The target was a MoaD/ThiS family protein from Bacillaceae.

Target sequence: MANYLKQENQLIVWPVLKEVTENDLFQGSIGLRARYDMTNKELLGSCLDAWKADKEKNYRLFLIRADGQVEISLNGTVKEAGIRNGDYLEIVVA

Starting minibinder sequence: DDNNVKGINITVDKTEDGAIITVEVDDGEIIIEITFEKKEDGDYVLKEVIAKDKNGEELPMSIEIDKDGKTVFILLVIKNKEIFLPIRQN

A model of the two together, with the target as the first chain:
Amino acid sequence: MANYLKQENQLIVWPVLKEVTENDLFQGSIGLRARYDMTNKELLGSCLDAWKADKEKNYRLFLIRADGQVEISLNGTVKEAGIRNGDYLEIVVA
Amino acid sequence: DDNNVKGINITVDKTEDGAIITVEVDDGEIIIEITFEKKEDGDYVLKEVIAKDKNGEELPMSIEIDKDGKTVFILLVIKNKEIFLPIRQN
Repeated sequence: MANYLKQENQLIVWPVLKEVTENDLFQGSIGLRARYDMTNKELLGSCLDAWKADKEKNYRLFLIRADGQVEISLNGTVKEAGIRNGDYLEIVVA
Repeated sequence: DDNNVKGINITVDKTEDGAIITVEVDDGEIIIEITFEKKEDGDYVLKEVIAKDKNGEELPMSIEIDKDGKTVFILLVIKNKEIFLPIRQN
């Protein structure tokens, strides 16, 4: 994993906007620099900017790990959600 | 300053003997072509990664593959911009 971090309060997450980036063979993502103190709503907004996605739609945010997925509340912070450096996030149109 | 990339488009083209993934960054300012070869067991193995700017000039990059061989990490550092692309086999 490349050294993308600049500050202690930062982490890199790997968001996927499923309607745009998923296909049957490969899943493409991007390393997105985030902060532990930002809200998950702010994090979602930054992810949508990466693909210039329509921010007027409603989205759900999921933390993806080997043993399953957990929906992330948009009202909390990245730290409170338990999101860690290198975590995969999935964004799905509600 | 977050230096996050904006304007990403990813295209996957399945071929008879592999796959080609094309990633356009910042509305085509950078184009990354990732070539996989399909092995007899059905797994894909990285064959080549080429990154070019809008003028067709090749760009230096770093490539790392995770322990199970399923995720390729591509890092490009251009001027003060860092582009990090994890590509994972499903």

All structures and binding effects described here were computed, and would need to be confirmed by experiment.

The first mutant made the binder edits N4→Y + I8→E in the starting design, the initial parent. N4 had contacted target L32 and R33, and I8 had rested against target I30 and W51. Predicted affinity decreased, and the parent was kept. No reliable bound arrangement emerged, possibly because a charge suited that nonpolar patch poorly, although either edit could have been responsible.

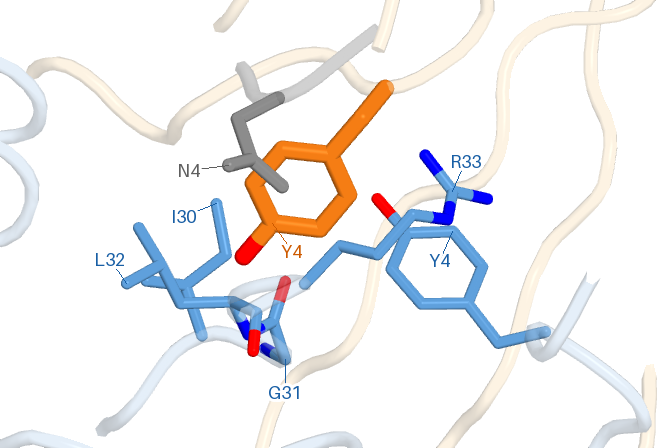
N4→Y overlaid on the parent's pose near target L32 and R33, with the old side chain gray, the new one orange and target residues blue. In every panel, a dashed line is a polar contact in that particular model; the text counts only contacts that most of the models share.

I8→T + L75→Y + E82→V changed the same loop isoleucine, a leucine grazing target A2, and a glutamate salt-bridged to target R33. Predicted affinity increased, making this mutant the parent. T8 kept the contacts with target I30 and W51 and added hydrogen bonds to the backbone of A50 and K52, which may have outweighed the lost salt bridge. V82 touched target Y4, as Y75 did faintly.

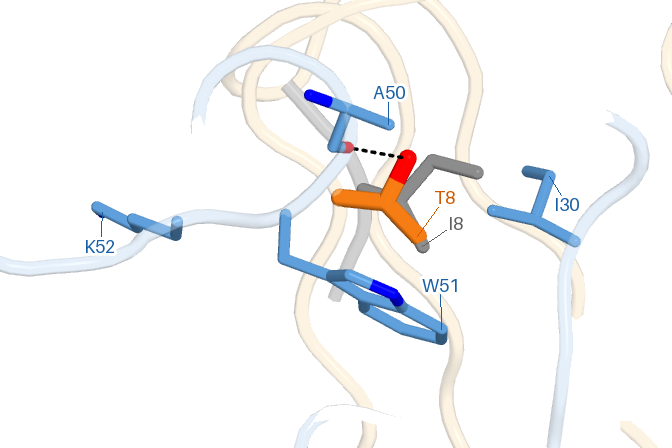
I8→T beside target I30, A50, W51 and K52.

D66→E lengthened a strand 5 residue that had no stable contact with the target. This increased predicted affinity and was carried forward. The extra methylene probably let E66 reach target M1, against which it now lay.

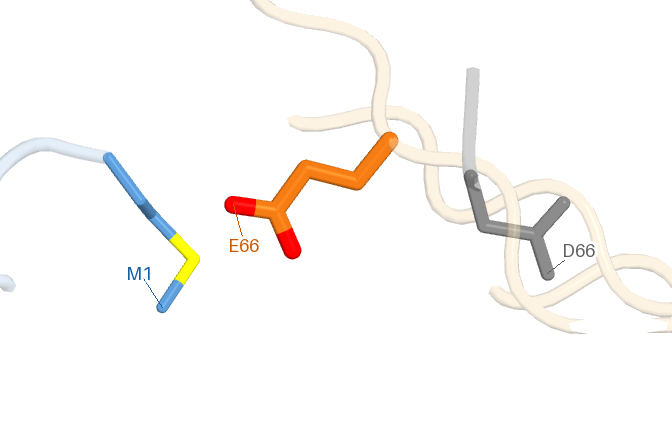
D66→E near target M1, with the parent overlaid on the new pose.

In T8→I + I10→T, the edits replaced the hydrogen-bonding threonine and a strand 1 isoleucine touching target G28 and W51. Predicted affinity decreased. I8 lacked threonine's extra hydrogen bonds and T10 made no lasting contact, so both losses plausibly contributed.

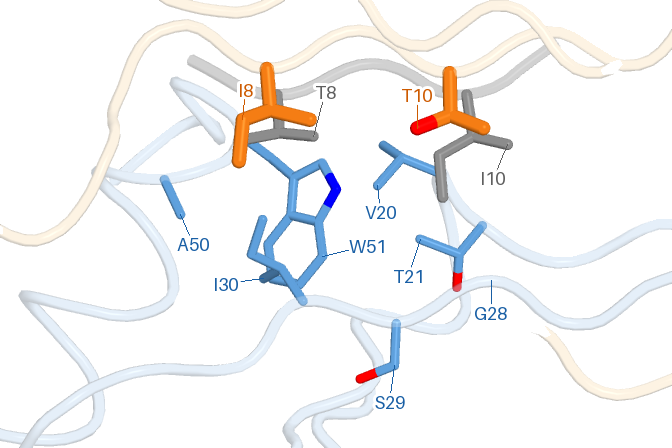
T8→I + I10→T near target G28, I30, A50 and W51.

Next came G7→D + I21→W + V82→I. G7 had made backbone hydrogen bonds with target D49 and A50, while I21 had touched target F26 and V82 target Y4. Predicted affinity decreased. The binder shifted, D7 disengaged, I82 only brushed target Y4, and W21 lay against target G28, S29, I30 and W51. Added bulk at position 7 or 21 may have forced the move.

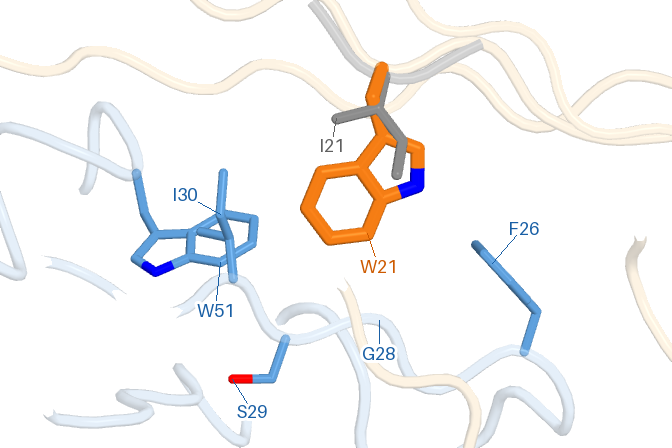
I21→W near target F26, I30 and W51, with the parent overlaid on the new pose.

R88→K + Q89→L altered two strand 7 residues, the first hydrogen-bonded to target Q27 and the second resting on target F26. A decrease in predicted affinity followed. K88 retained only the backbone bond and L89 made little contact, suggesting that the original side chains fitted better.

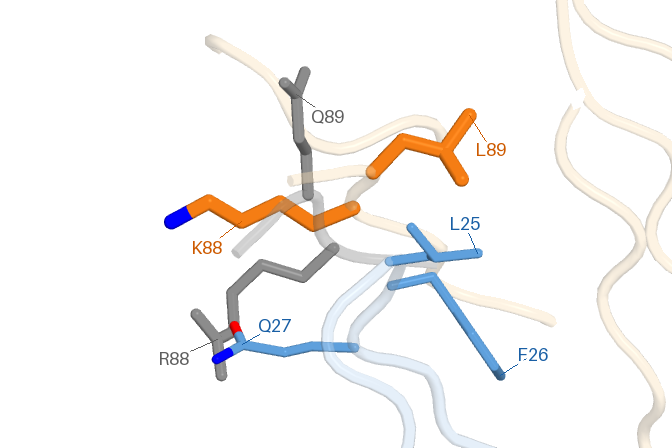
R88→K + Q89→L beside target L25, F26 and Q27.

Before F36→I + V82→E + P86→F, F36 had touched target F26, V82 target Y4, and P86 target W14 and S29. Predicted affinity increased, and the mutant became the parent. I36 still met target F26, and E82 formed salt bridges with target K6 and R33. F86 kept proline's contacts and also reached target V16, Q27 and Y88, probably burying more nonpolar surface.

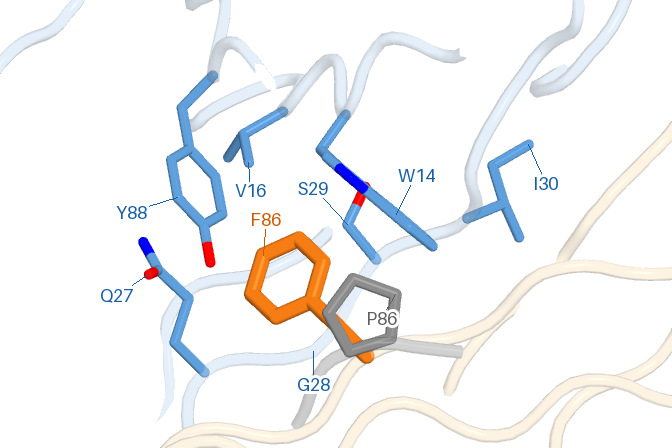
P86→F among target W14, V16, Q27, S29 and Y88.

I36→R + E66→I + I87→E replaced two isoleucines lying against target F26 and a glutamate that by now only grazed target M1. Predicted affinity decreased sharply. The binder could not be placed reliably. Putting charges around an aromatic ring was a plausible cause, though the edits were not separated.

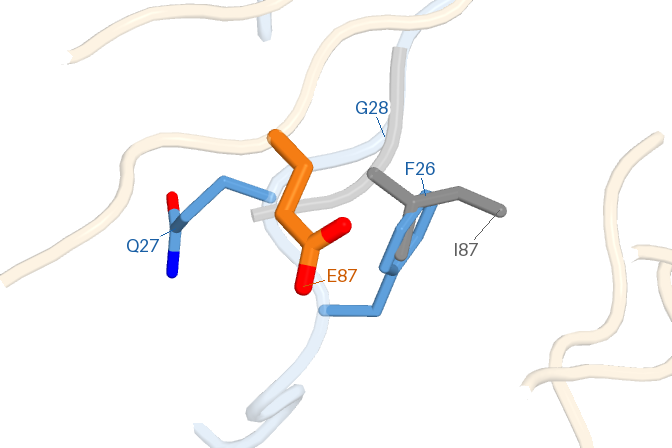
I87→E near target F26, Q27 and G28.

F86→P alone reverted the residue spanning target W14, V16, Q27, S29 and Y88. The decrease in predicted affinity was large. The binder slid: P86 paired with the backbone of target G31, and binder R88 took over target S29. Proline lacks both a large side chain and a backbone NH, so it probably held the strand pairing less well.

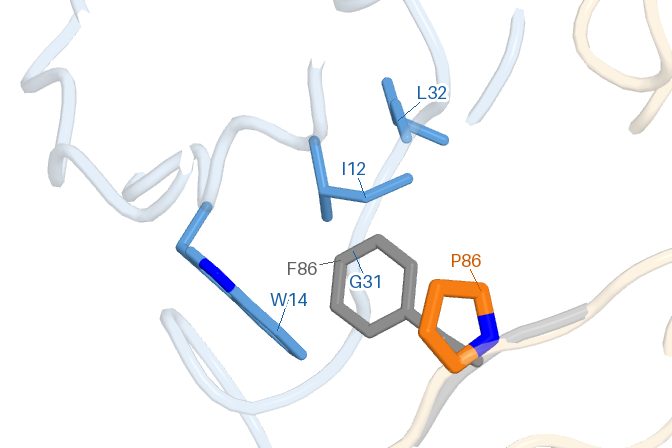
F86→P near target W14 and G31, with the parent overlaid on the new pose.

D2→N + F86→P combined that reversion with an edit to the aspartate bonded to target R33 and salt-bridged to R35. Again predicted affinity decreased greatly. N2 only skimmed target Q10 and R33, and P86 moved to target G31 as before, suggesting that proline accounted for much of the loss.

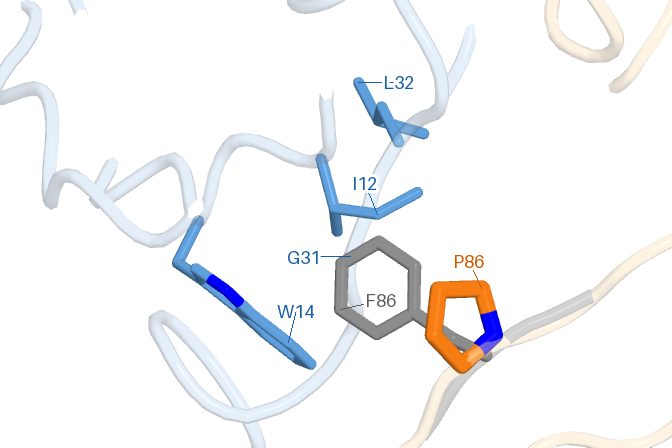
F86→P near target I12, W14 and G31, with the parent overlaid on the double mutant's pose.

I10→M + F86→L exchanged an isoleucine then touching target S29 and the same phenylalanine beside target W14. Predicted affinity increased, and both edits entered the parent. M10 reached target G28 and W51, while L86 kept target W14, S29 and Y88. Methionine's reach may have helped, and position 86 apparently did not require a ring.

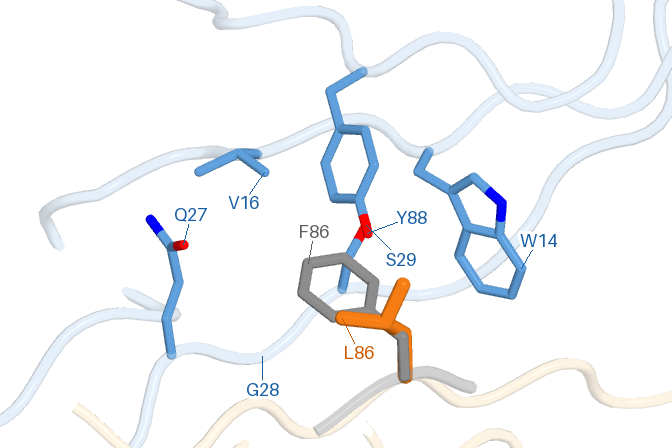
F86→L among target W14, V16, S29 and Y88.

L86→A trimmed the leucine that contacted target W14, S29 and Y88, and predicted affinity decreased. A86 still touched target W14 and bonded to the S29 backbone but fell short of Y88, consistent with a need for nonpolar bulk.

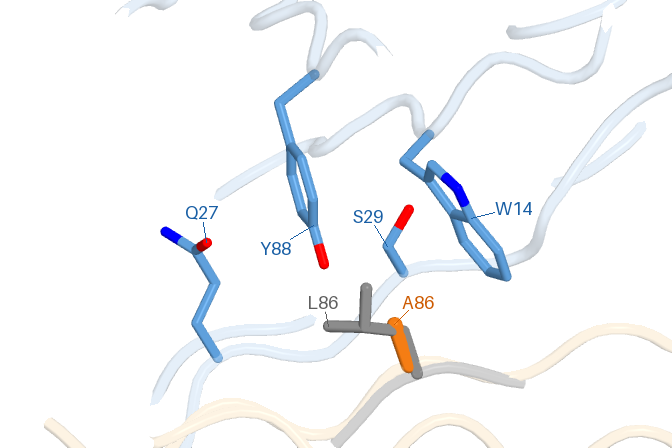
L86→A beside target W14, S29 and Y88.

I83→L rearranged a strand 7 side chain that only lightly touched target I30. Predicted affinity decreased steeply. L83 had no persistent target contact, and binder V5 lost target I30. These small changes did not explain so large an effect.

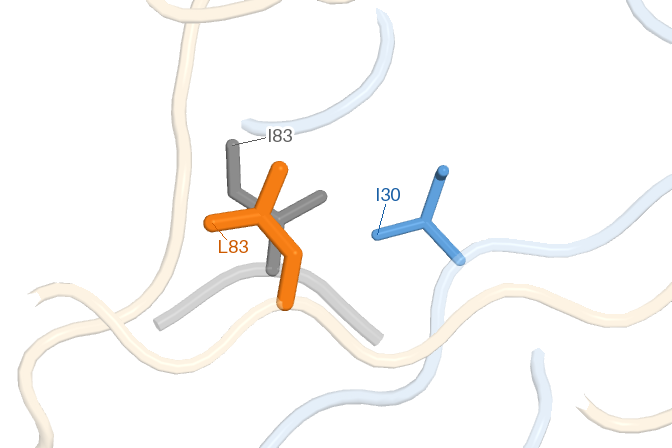
I83→L near target I30.

K6→I replaced a binder loop lysine lying against target D49. The mutant showed decreased predicted affinity. I6 kept that contact, so the loss may have reflected removal of a positive charge beside the acidic residue.

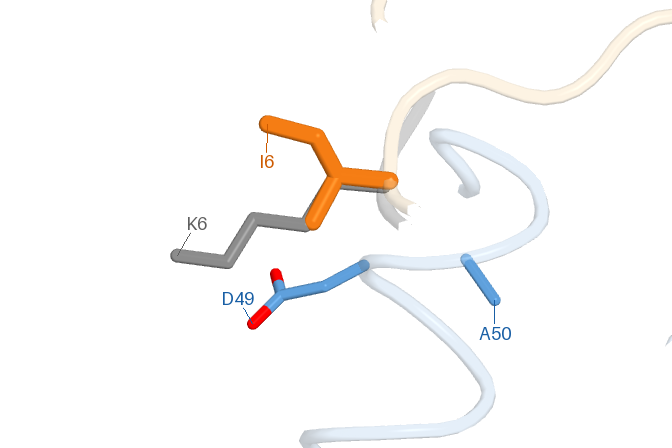
K6→I beside target D49 and A50.

With N4→E + V5→L, the binder gave up an asparagine that touched target L32 and hydrogen-bonded to the R33 backbone, and a valine against target I30. Predicted affinity decreased. L5 preserved valine's contact, whereas E4 disengaged, making it the likelier cause.

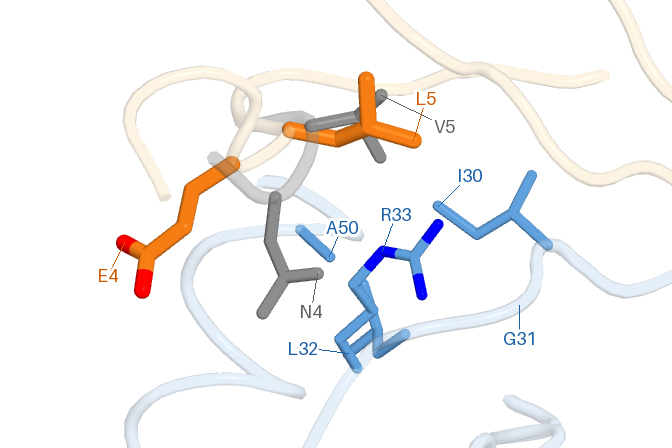
N4→E + V5→L near target I30, L32 and R33.

N4→W + E64→Y + I87→L changed that asparagine, a glutamate hydrogen-bonded to target Y4, and an isoleucine against target F26. A large decrease in predicted affinity resulted. W4 spread onto target A34, M38 and S46 but lost the backbone bond, while Y64 and L87 made only glancing contacts. The added surface apparently could not offset these losses.

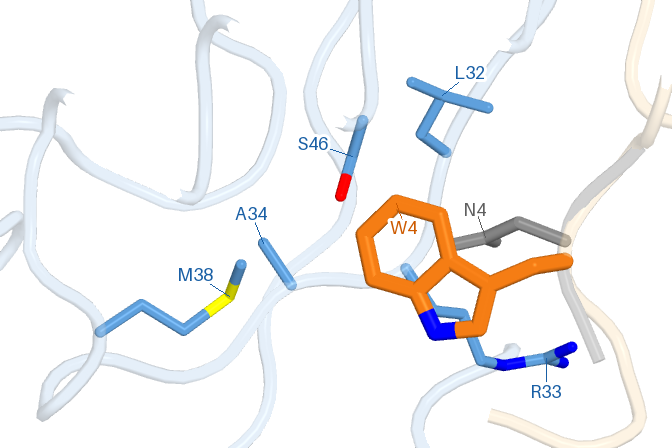
N4→W among target L32, R33, A34, M38 and S46.

I87→L + N90→V edited two residues touching target F26, of which N90 also hydrogen-bonded to the backbone of target N23, D24 and L25. Predicted affinity decreased. Both new residues still met target F26, but valine's nonpolar side chain could not bond to target N23 and D24, which probably contributed.

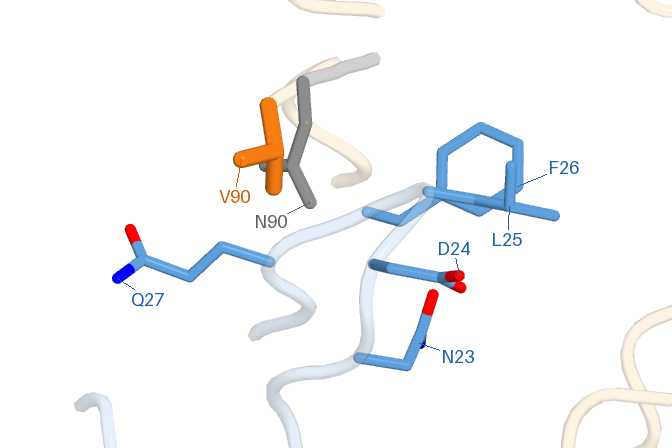
N90→V beside target N23, D24, L25 and F26.

M10→V shortened the side chain spanning target G28 and W51. This decreased predicted affinity. V10 touched only target W51, suggesting that, like threonine earlier, it was too short for the site.

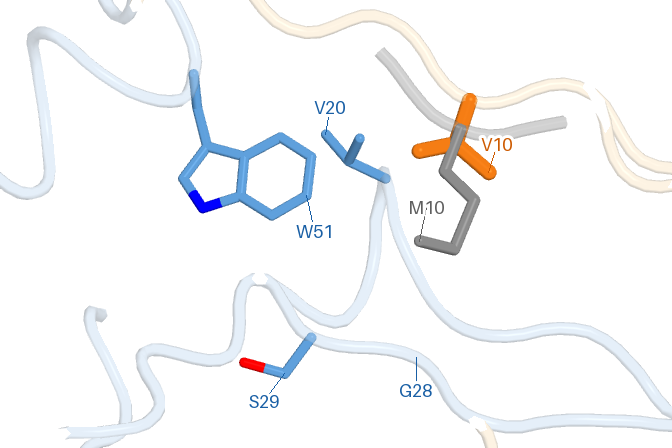
M10→V near target G28 and W51.

The best design overall was the parent established by I10→M + F86→L. Relative to the start it carried I8→T + I10→M + F36→I + D66→E + L75→Y + P86→L, with much higher predicted affinity and a confidently modelled interface.

Final sequence: DDNNVKGTNMTVDKTEDGAIITVEVDDGEIIIEITIEKKEDGDYVLKEVIAKDKNGEELPMSIEIEKDGKTVFIYLVIKNKEIFLLIRQN

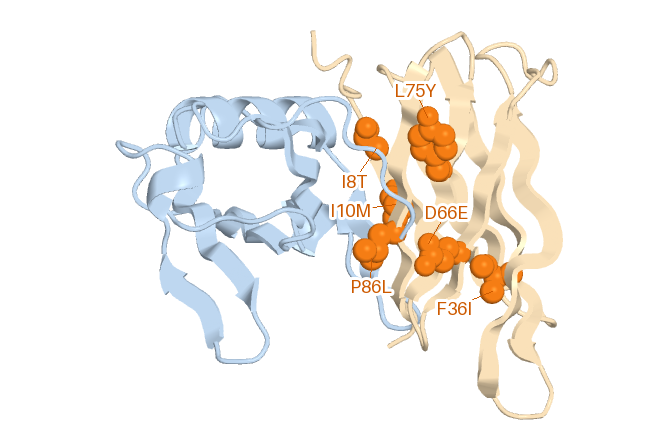
The final complex, with the target pale blue, the binder pale orange and side chains that differ from the start as orange spheres.

The predictions favored a binder strand whose positions 84, 86 and 88 paired with the backbone of target G31, S29 and Q27. Position 86 did best with a sizeable nonpolar side chain, leucine or phenylalanine, against target W14 and Y88. Nonpolar residues at binder positions 21, 36 and 87 surrounded target F26, and a long one at position 10 reached target G28 and W51. The favored designs also had hydrogen-bonding side chains at binder N4, T8 and N90, lysine at 6 beside target D49, and glutamate at 66 beside target M1.

Single edits argued against proline or alanine at binder position 86, valine at 10, isoleucine at 6 and leucine at 83. Combined edits argued, less conclusively, against charges around target F26, added bulk at binder positions 7 and 21, and removal of side chains that hydrogen-bonded to the target's backbone.